Q: The target is a bacterial AtuA-like ferredoxin-fold domain-containing protein: MRVMLHEVAHCRAGDKGDTSILSLFPFDDRHFADLEREVTTERVREHLAGQVRGEVVRYVLPKLCALQFRCRQALDGGVTTSLALDTHGKGMSSRLLAMEIELSG

The starting nanobody is: EVQLVESGGRLVRTGGSLRLSCAASGLTDDDYDSSWFRQAPGKEREVVADIDGDDGSTWHADFVKGRFTISRDNAKNTVYLQMNSLKPEDTAVYYCARYNIEGFFIIMHWGQGTQVTVSS

Predicted starting complex, target first:
């Protein structure tokens, strides 16, 4: 079953220097395995390619049922610059949550 | 300031054993969970084992189950990874991490890594 990531997960963004930090939590822990399988570093890098120019590193935190992504050479102002303001004003977390994933049974 | 220092990585033969250590300083709170991760050249960093900071329960990845054991010595503020029956595919830089969650934000501290090389 295909769903948008925001239907099954919450994401919070932070930063440190030129690195954006995205913490992704399923609303239901039973979906954690689906998140781990589907939300790969490759897909995150492709999905955020307009805002992230460097490496994407993923950390799997099974105790928390969470994934953390560190996205290097991220454009801090990619969502806040006056020239780059898109029509929705969305940050990196909201953009990640627009990814489509497949849930298994 | 939190500092994590891994040690114990070295070259060993297939079938051998190692114990990795991760000493922490600057942490005064037992609530932090601890993990070992590893990263082989050209591969993503992957979680190997985890230990709960509160109740000491453990988790191990399937690819190391029965061979690796995470443990903790609270008196020394040190986390260990006992690695038995080592295979060439276990060759990687091993990192320890201490982490906690505040609200929906994950606070993570990392060590510098220690190299483990398993030869045939």
């Amino acid at each position: 079953m295909r769903v948008m990531l925001h239907e099954v997960a919450h994401c919070r963004a932070g930063d440190k220097g030129d690195t954006s930090i995205l913490s992704l939590f399923p609303f239901d822990d039973r979906h954690f395995a689906d998140l781990e399988r589907e939300v790969t570093t490759e897909r995150v890098r492709e999905h955020l390619a307009g805002q992230v120019r460097g490496e994407v590193v993923r950390y799997v935190l099974p105790k928390l049922c969470a994934l953390q992504f560190r996205c290097r050479q991220a454009l801090d102002g990619g969502v806040t610059t006056s020239l780059a303001l898109d029509t929705h004003g969305k940050g990196m977390s909201s953009r990640l949550l627009a990814m489509e994933i497949e849930l298994s049974g | 300031e939190v500092q994590l220092v891994e040690s114990g990585g070295r070259l060993v033969r297939t079938g051998g054993s190692l114990r990795l250590s991760c000493a922490a300083s600057g942490l005064t709170d037992d609530d932090y969970d601890s993990s070992w991760f590893r990263q082989a050249p050209g591969k993503e960093r992957e979680v190997v084992a985890d230990i709960d900071g509160d109740d000491g329960s453990t988790w191990h990845a399937d690819f190391v189950k029965g061979r690796f054991t995470i443990s903790r010595d609270n008196a020394k503020n040190t986390v260990y990874l006992q690695m038995n029956s080592l295979k060439p595919e276990d060759t990687a830089v091993y990192y320890c991490a201490r982490y906690n969650i505040e609200g929906f934000f994950i606070i993570m501290h990392w060590g510098q890594g220690t190299q483990v090389t398993v030869s045939s």

A: All structures and binding outcomes here are computed predictions, not measurements.

Q: Numbering each chain sequentially, is F to G at nanobody position 104 a help, a hindrance, or neither?

A: A predicted help. The starting design has no reliable pose, while this one docks with G104, in CDR3, grazing target R12, S23 and F25. Removing the ring may let the loop fit. This becomes the template, the best design so far.

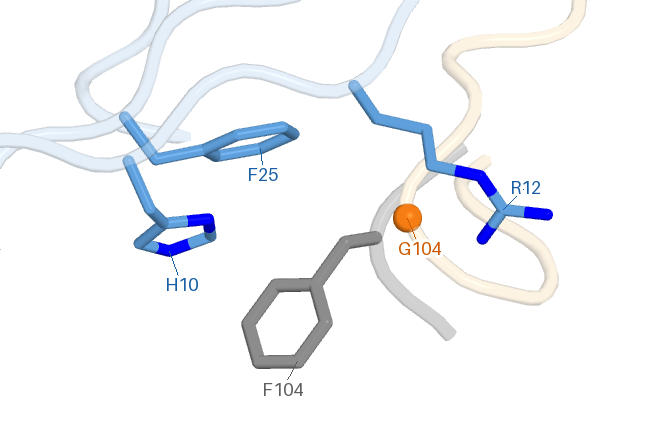
F to G at position 104 near target H10, R12 and F25, with old side chain gray, new residue orange and target blue. Dashes in these pictures mark polar contacts in a single prediction; some don't hold up in repeat predictions, and the text doesn't count them.

Q: True or false: F to Y at position 105 binds less tightly than the template.

A: False; predicted binding is roughly equal. Both CDR3 rings lie against target R12 and A13. Tyrosine adds hydrogen bonds to both and reaches target G14, without evident benefit. F105 stays.

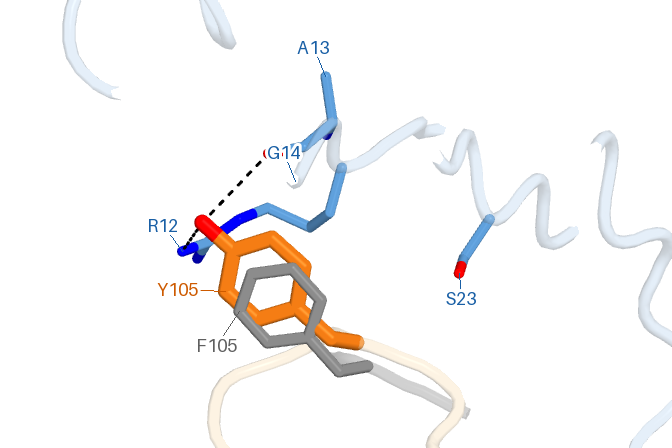
F to Y at position 105, with target R12, A13, G14 and S23.

Q: Is M to L at position 108 neutral for binding?

A: Yes, neutral as modelled. This CDR3 residue keeps target Y59, loses L61 and gains a backbone hydrogen bond to R70, while binder F37 leaves target Y59. The changes may cancel, and M108 stays.

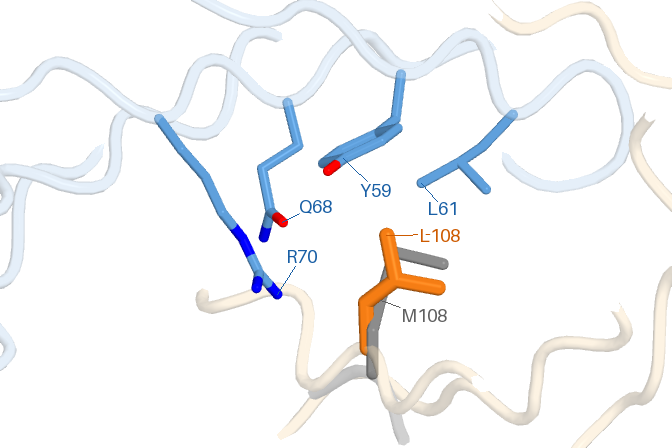
M to L at position 108, with target Y59, L61, Q68 and R70.

Q: What is your verdict on M to P at position 108?

A: A predicted hindrance, so it is dropped. Methionine rests on target Y59 and L61; with proline, no dependable pose emerges. Its rigid backbone may distort the loop.

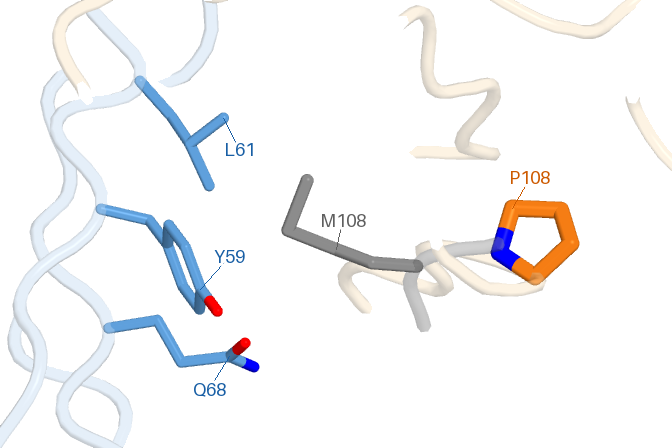
M to P at position 108 on the template's pose, with target Y59, L61 and Q68.

Q: True or false: N to Y at position 100 with F to L at position 105 weakens binding.

A: False; predicted binding is far tighter, and both CDR3 substitutions join the template. Position 100 has no lasting target contact either way, while 105 shifts from target R12 and A13 to G14 and I21. Leucine may fit better, or tyrosine may shape the loop; this round cannot separate them.

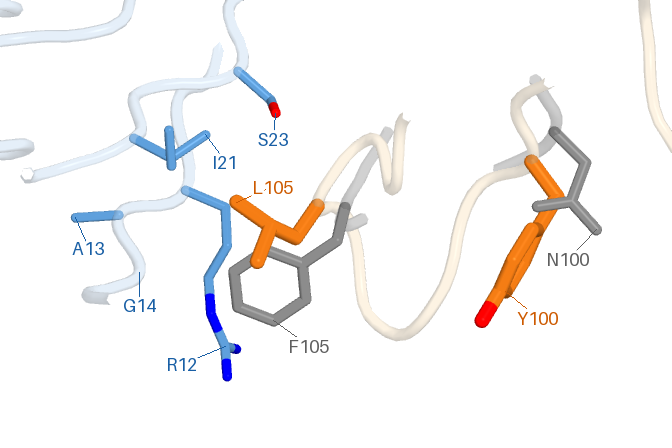
N to Y at position 100 and F to L at position 105, with target R12, A13, G14 and I21.

Q: Is I to Q at position 106 neutral?

A: No, it is predicted to be very detrimental. In CDR3, I106 nestles among target S23, F25, L61, L64 and Q68, with backbone hydrogen bonds to S23 and Q68. Glutamine leaves no credible pose, probably because its amide suits this largely greasy patch poorly. I106 stays.

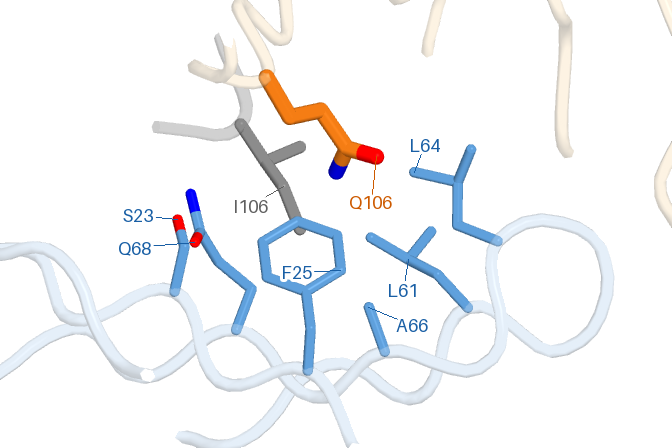
I to Q at position 106 on the template's pose, with target S23, F25, L61, L64 and Q68.

Q: Do G to Y at position 103 and G to M at position 104 together help, hinder, or neither?

A: They hinder greatly in the prediction, so both glycines stay. Position 103 goes from brushing target R12 to a backbone hydrogen bond with it, while 104 trades its light contacts for target H10. Added bulk may strain CDR3, though neither substitution is isolated.

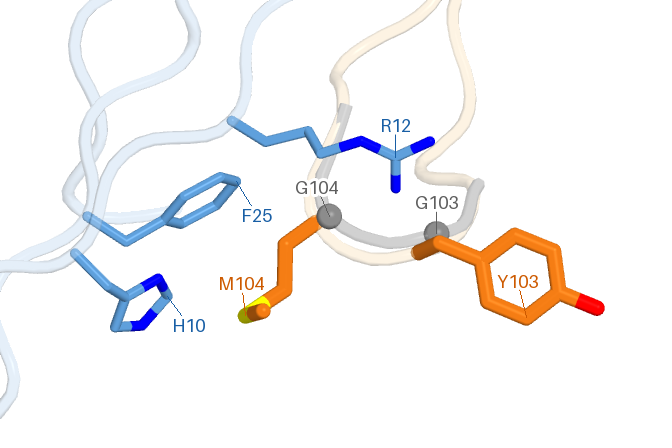
G to Y at position 103 and G to M at position 104, with target H10, R12 and F25.

Q: True or false: D to Y at position 33 loosens binding.

A: False; it is predicted to bind more tightly and becomes the template. In CDR1, aspartate hardly reaches target L64, whereas tyrosine covers K63 and L64, whose hydrocarbon portions plausibly suit a ring. Binder V47 also gains target V60, and binder D50 gains target P62 and a hydrogen bond to K63's backbone.

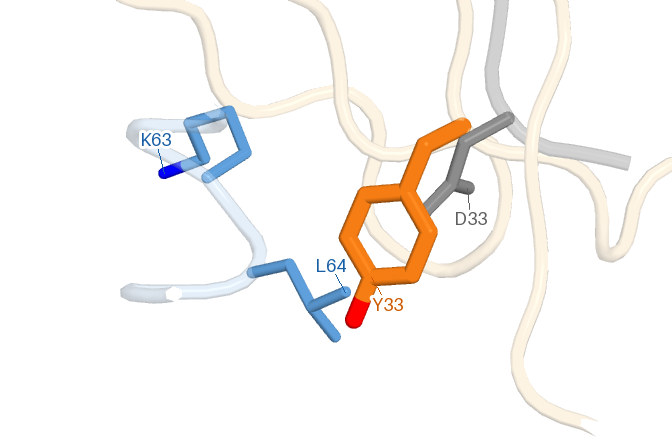
D to Y at position 33, with target K63 and L64.

Q: Is D to N at position 31 neutral?

A: Yes, by prediction. Neither residue at this CDR1 position steadily touches the target, which may be why the charge matters little. D31 stays.

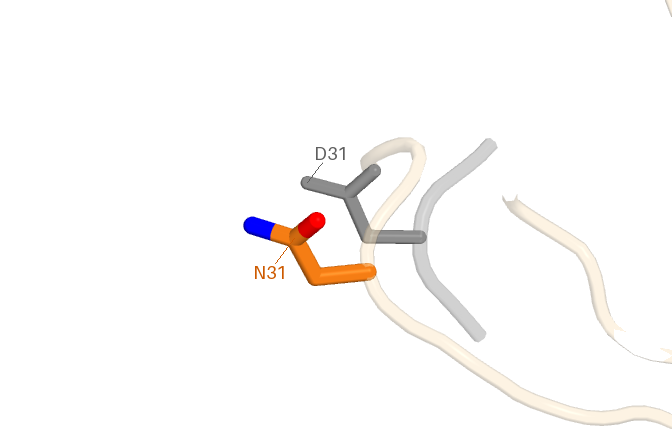
D to N at position 31, with no target residue close enough to draw.

Q: What is your verdict on Y to F at position 33 with S to I at position 57?

A: A predicted hindrance, so neither is kept. The ring still covers target K63 and L64, but CDR2 position 57 swaps its hydrogen bond to K63 for nonpolar contact, possibly a poor trade. Binder L105 and M108 also lose target G14 and Q68, respectively.

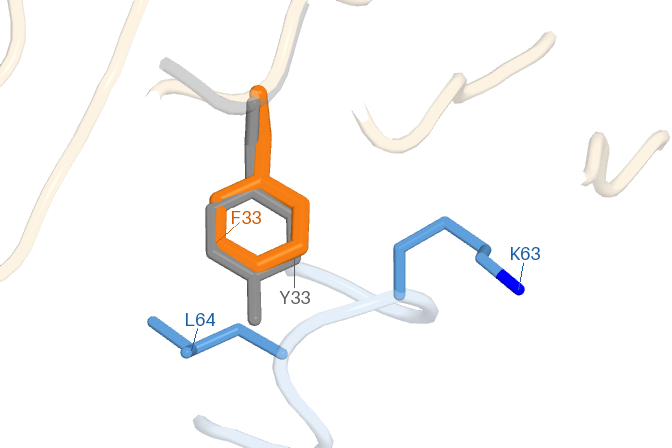
Y to F at position 33, with target K63 and L64.

Q: True or false: T to D at position 58 with Y to I at position 99 weakens binding.

A: True, as modelled, so the template stands. In CDR2, position 58 loses a faint touch on target K63. In CDR3, isoleucine only skims target L61 and L64, which tyrosine covers. Binder D52 gains a salt bridge to target K63, but binder F37, V47 and D50 lose target Y59, V60 and P62, respectively. The lost packing seems to outweigh it.

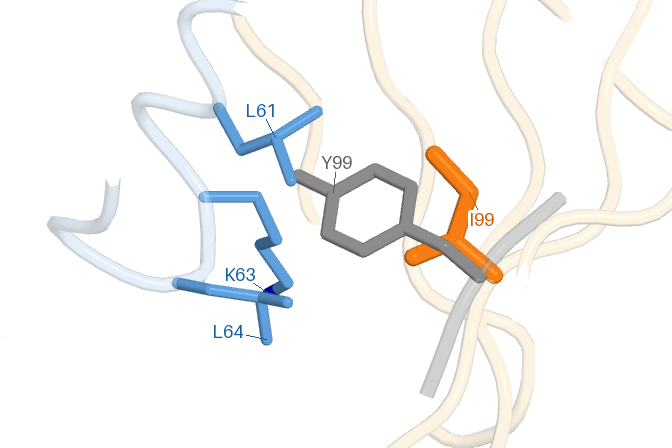
Y to I at position 99, with target L61, K63 and L64.

Q: Is G to W at position 103 neutral?

A: Yes, predicted binding is about the same. Both residues hydrogen-bond to target R12 through the backbone, so the side chain probably matters little. G103 stays.

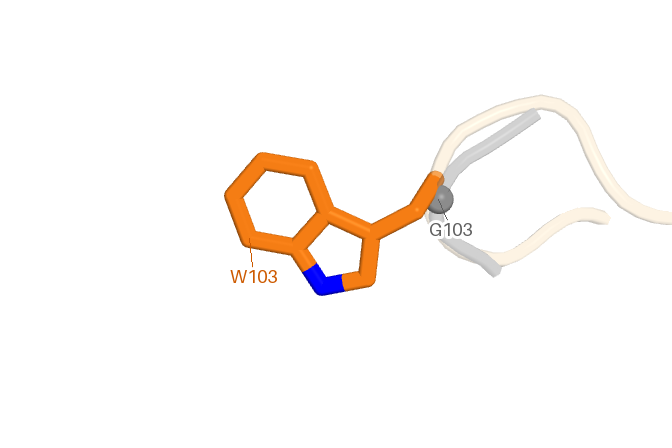
G to W at position 103, with no target residue close enough to draw.

Q: Do D to F at position 50 and Y to R at position 99 help, hinder, or neither?

A: They are a large predicted hindrance and are discarded. D50, in CDR2, holds target P62 and K63, and binder Y99 covers target L61 and L64; the variant has no trustworthy pose. Losing D50's hydrogen bond or putting charge beside the leucines could be responsible.

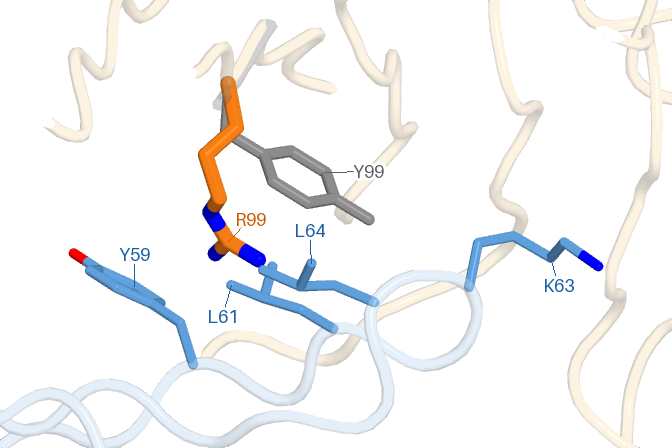
Y to R at position 99 on the template's pose, with target Y59, L61, K63 and L64.

Q: True or false: Y to D at position 33 with G to M at position 104 binds less tightly.

A: True, far less tightly by prediction, so neither is kept. D33 only grazes target K63 and L64, binder D50 loses target P62 and its hydrogen bond to K63, and binder M104 again meets target H10. Undoing the gain at 33 probably explains part, and methionine now features in two large losses.

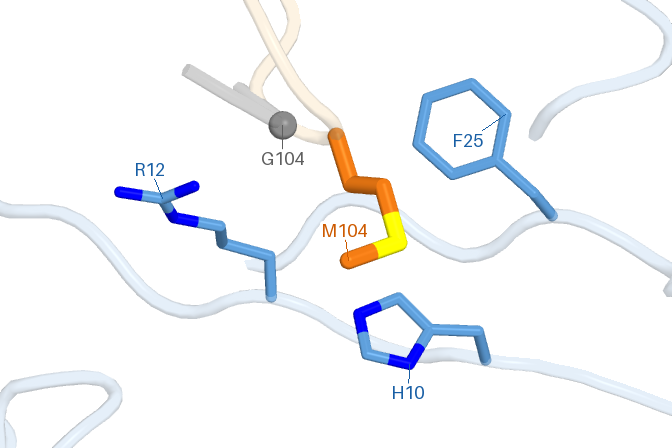
G to M at position 104, with target H10, R12 and F25.

Q: Is G to D at position 103 neutral?

A: Yes, as computed. The backbone hydrogen bond to target R12 persists with no salt bridge added, and binder L105 loses target G14 at no clear cost. The template is unchanged.

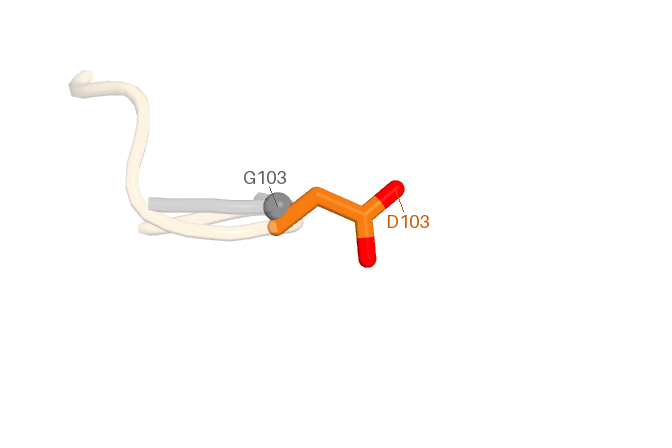
G to D at position 103, with no target residue close enough to draw.

Q: What is your verdict on G to Q at position 103 with M to W at position 108?

A: A large predicted hindrance, so both are dropped. The template contacts target R12 through 103 and target Y59, L61 and Q68 through 108; the variant cannot be placed reliably. Since 103 tolerates tryptophan and aspartate, crowding at 108 is the likelier cause.

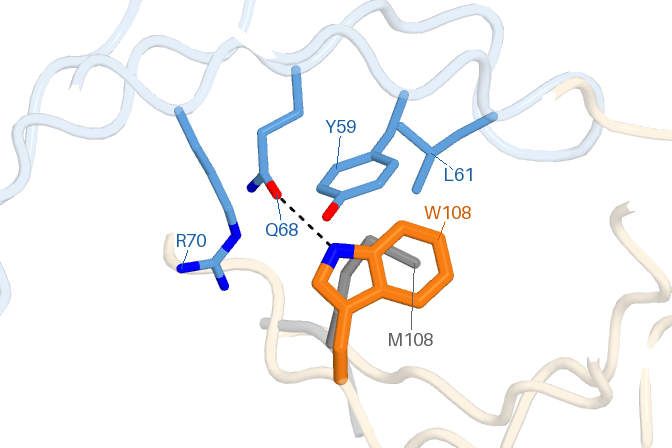
M to W at position 108, with target Y59, L61, Q68 and R70.

Q: True or false: W to Y at binder position 59 weakens binding.

A: False; expected binding is roughly equal. Either CDR2 ring lies against target P62 and K63, so the smaller seems sufficient, although binder L105 loses target G14. W59 stays.

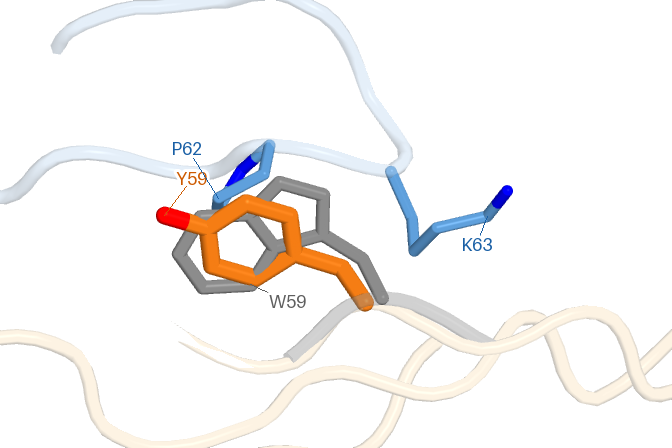
W to Y at position 59, with target P62 and K63.

Q: Is Y to F at position 33 neutral on its own?

A: Yes, neutral in the prediction, and Y33 stays. Both rings cover target K63 and L64, so the hydroxyl looks dispensable. That points to S to I at position 57 as the cause of the earlier pair's loss.

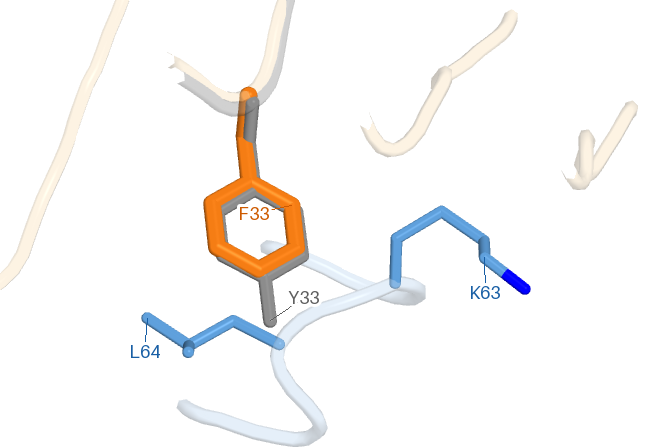
Y to F at position 33, with target K63 and L64.

Q: Which design is best overall?

A: The one carrying Y33, Y100, G104 and L105, which has a confidently modelled interface and is predicted to bind far better than the start: EVQLVESGGRLVRTGGSLRLSCAASGLTDDDYYSSWFRQAPGKEREVVADIDGDDGSTWHADFVKGRFTISRDNAKNTVYLQMNSLKPEDTAVYYCARYYIEGGLIIMHWGQGTQVTVSS

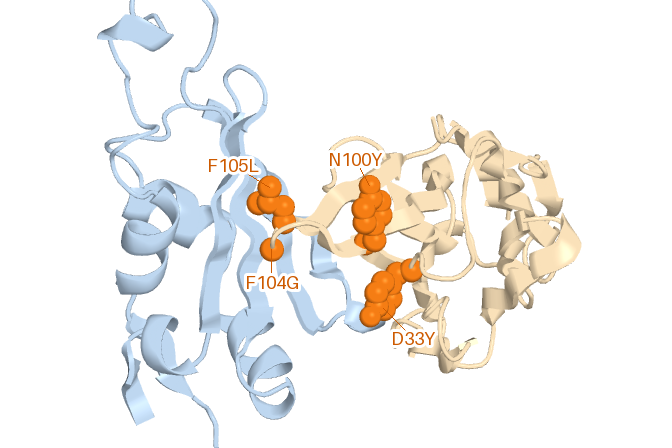
The final complex, with target pale blue, binder pale orange and side chains that differ from the start as orange spheres.

Q: What does this target want from a binder?

A: The predictions favor nonpolar cover for target F25 and the stretch from Y59 to L64. CDR3 supplies it through aromatic Y99, aliphatic I101 and I106, and methionine or leucine at 108, with framework F37, R45, V47 and W110 alongside. Around target P62 to L64, they favor rings at binder positions 33 and 59, and probably hydrogen-bonding side chains at 50 and 57. Near target R12, they favor glycine at 104 and L105 paired with Y100, while 103 bonds through its backbone and is tolerant.

They disfavor bulk at 104, glutamine at 106, aspartate at 33 and proline at 108. Paired substitutions also suggest avoiding tryptophan at 108, isoleucine at 57 and loss of the ring at 99.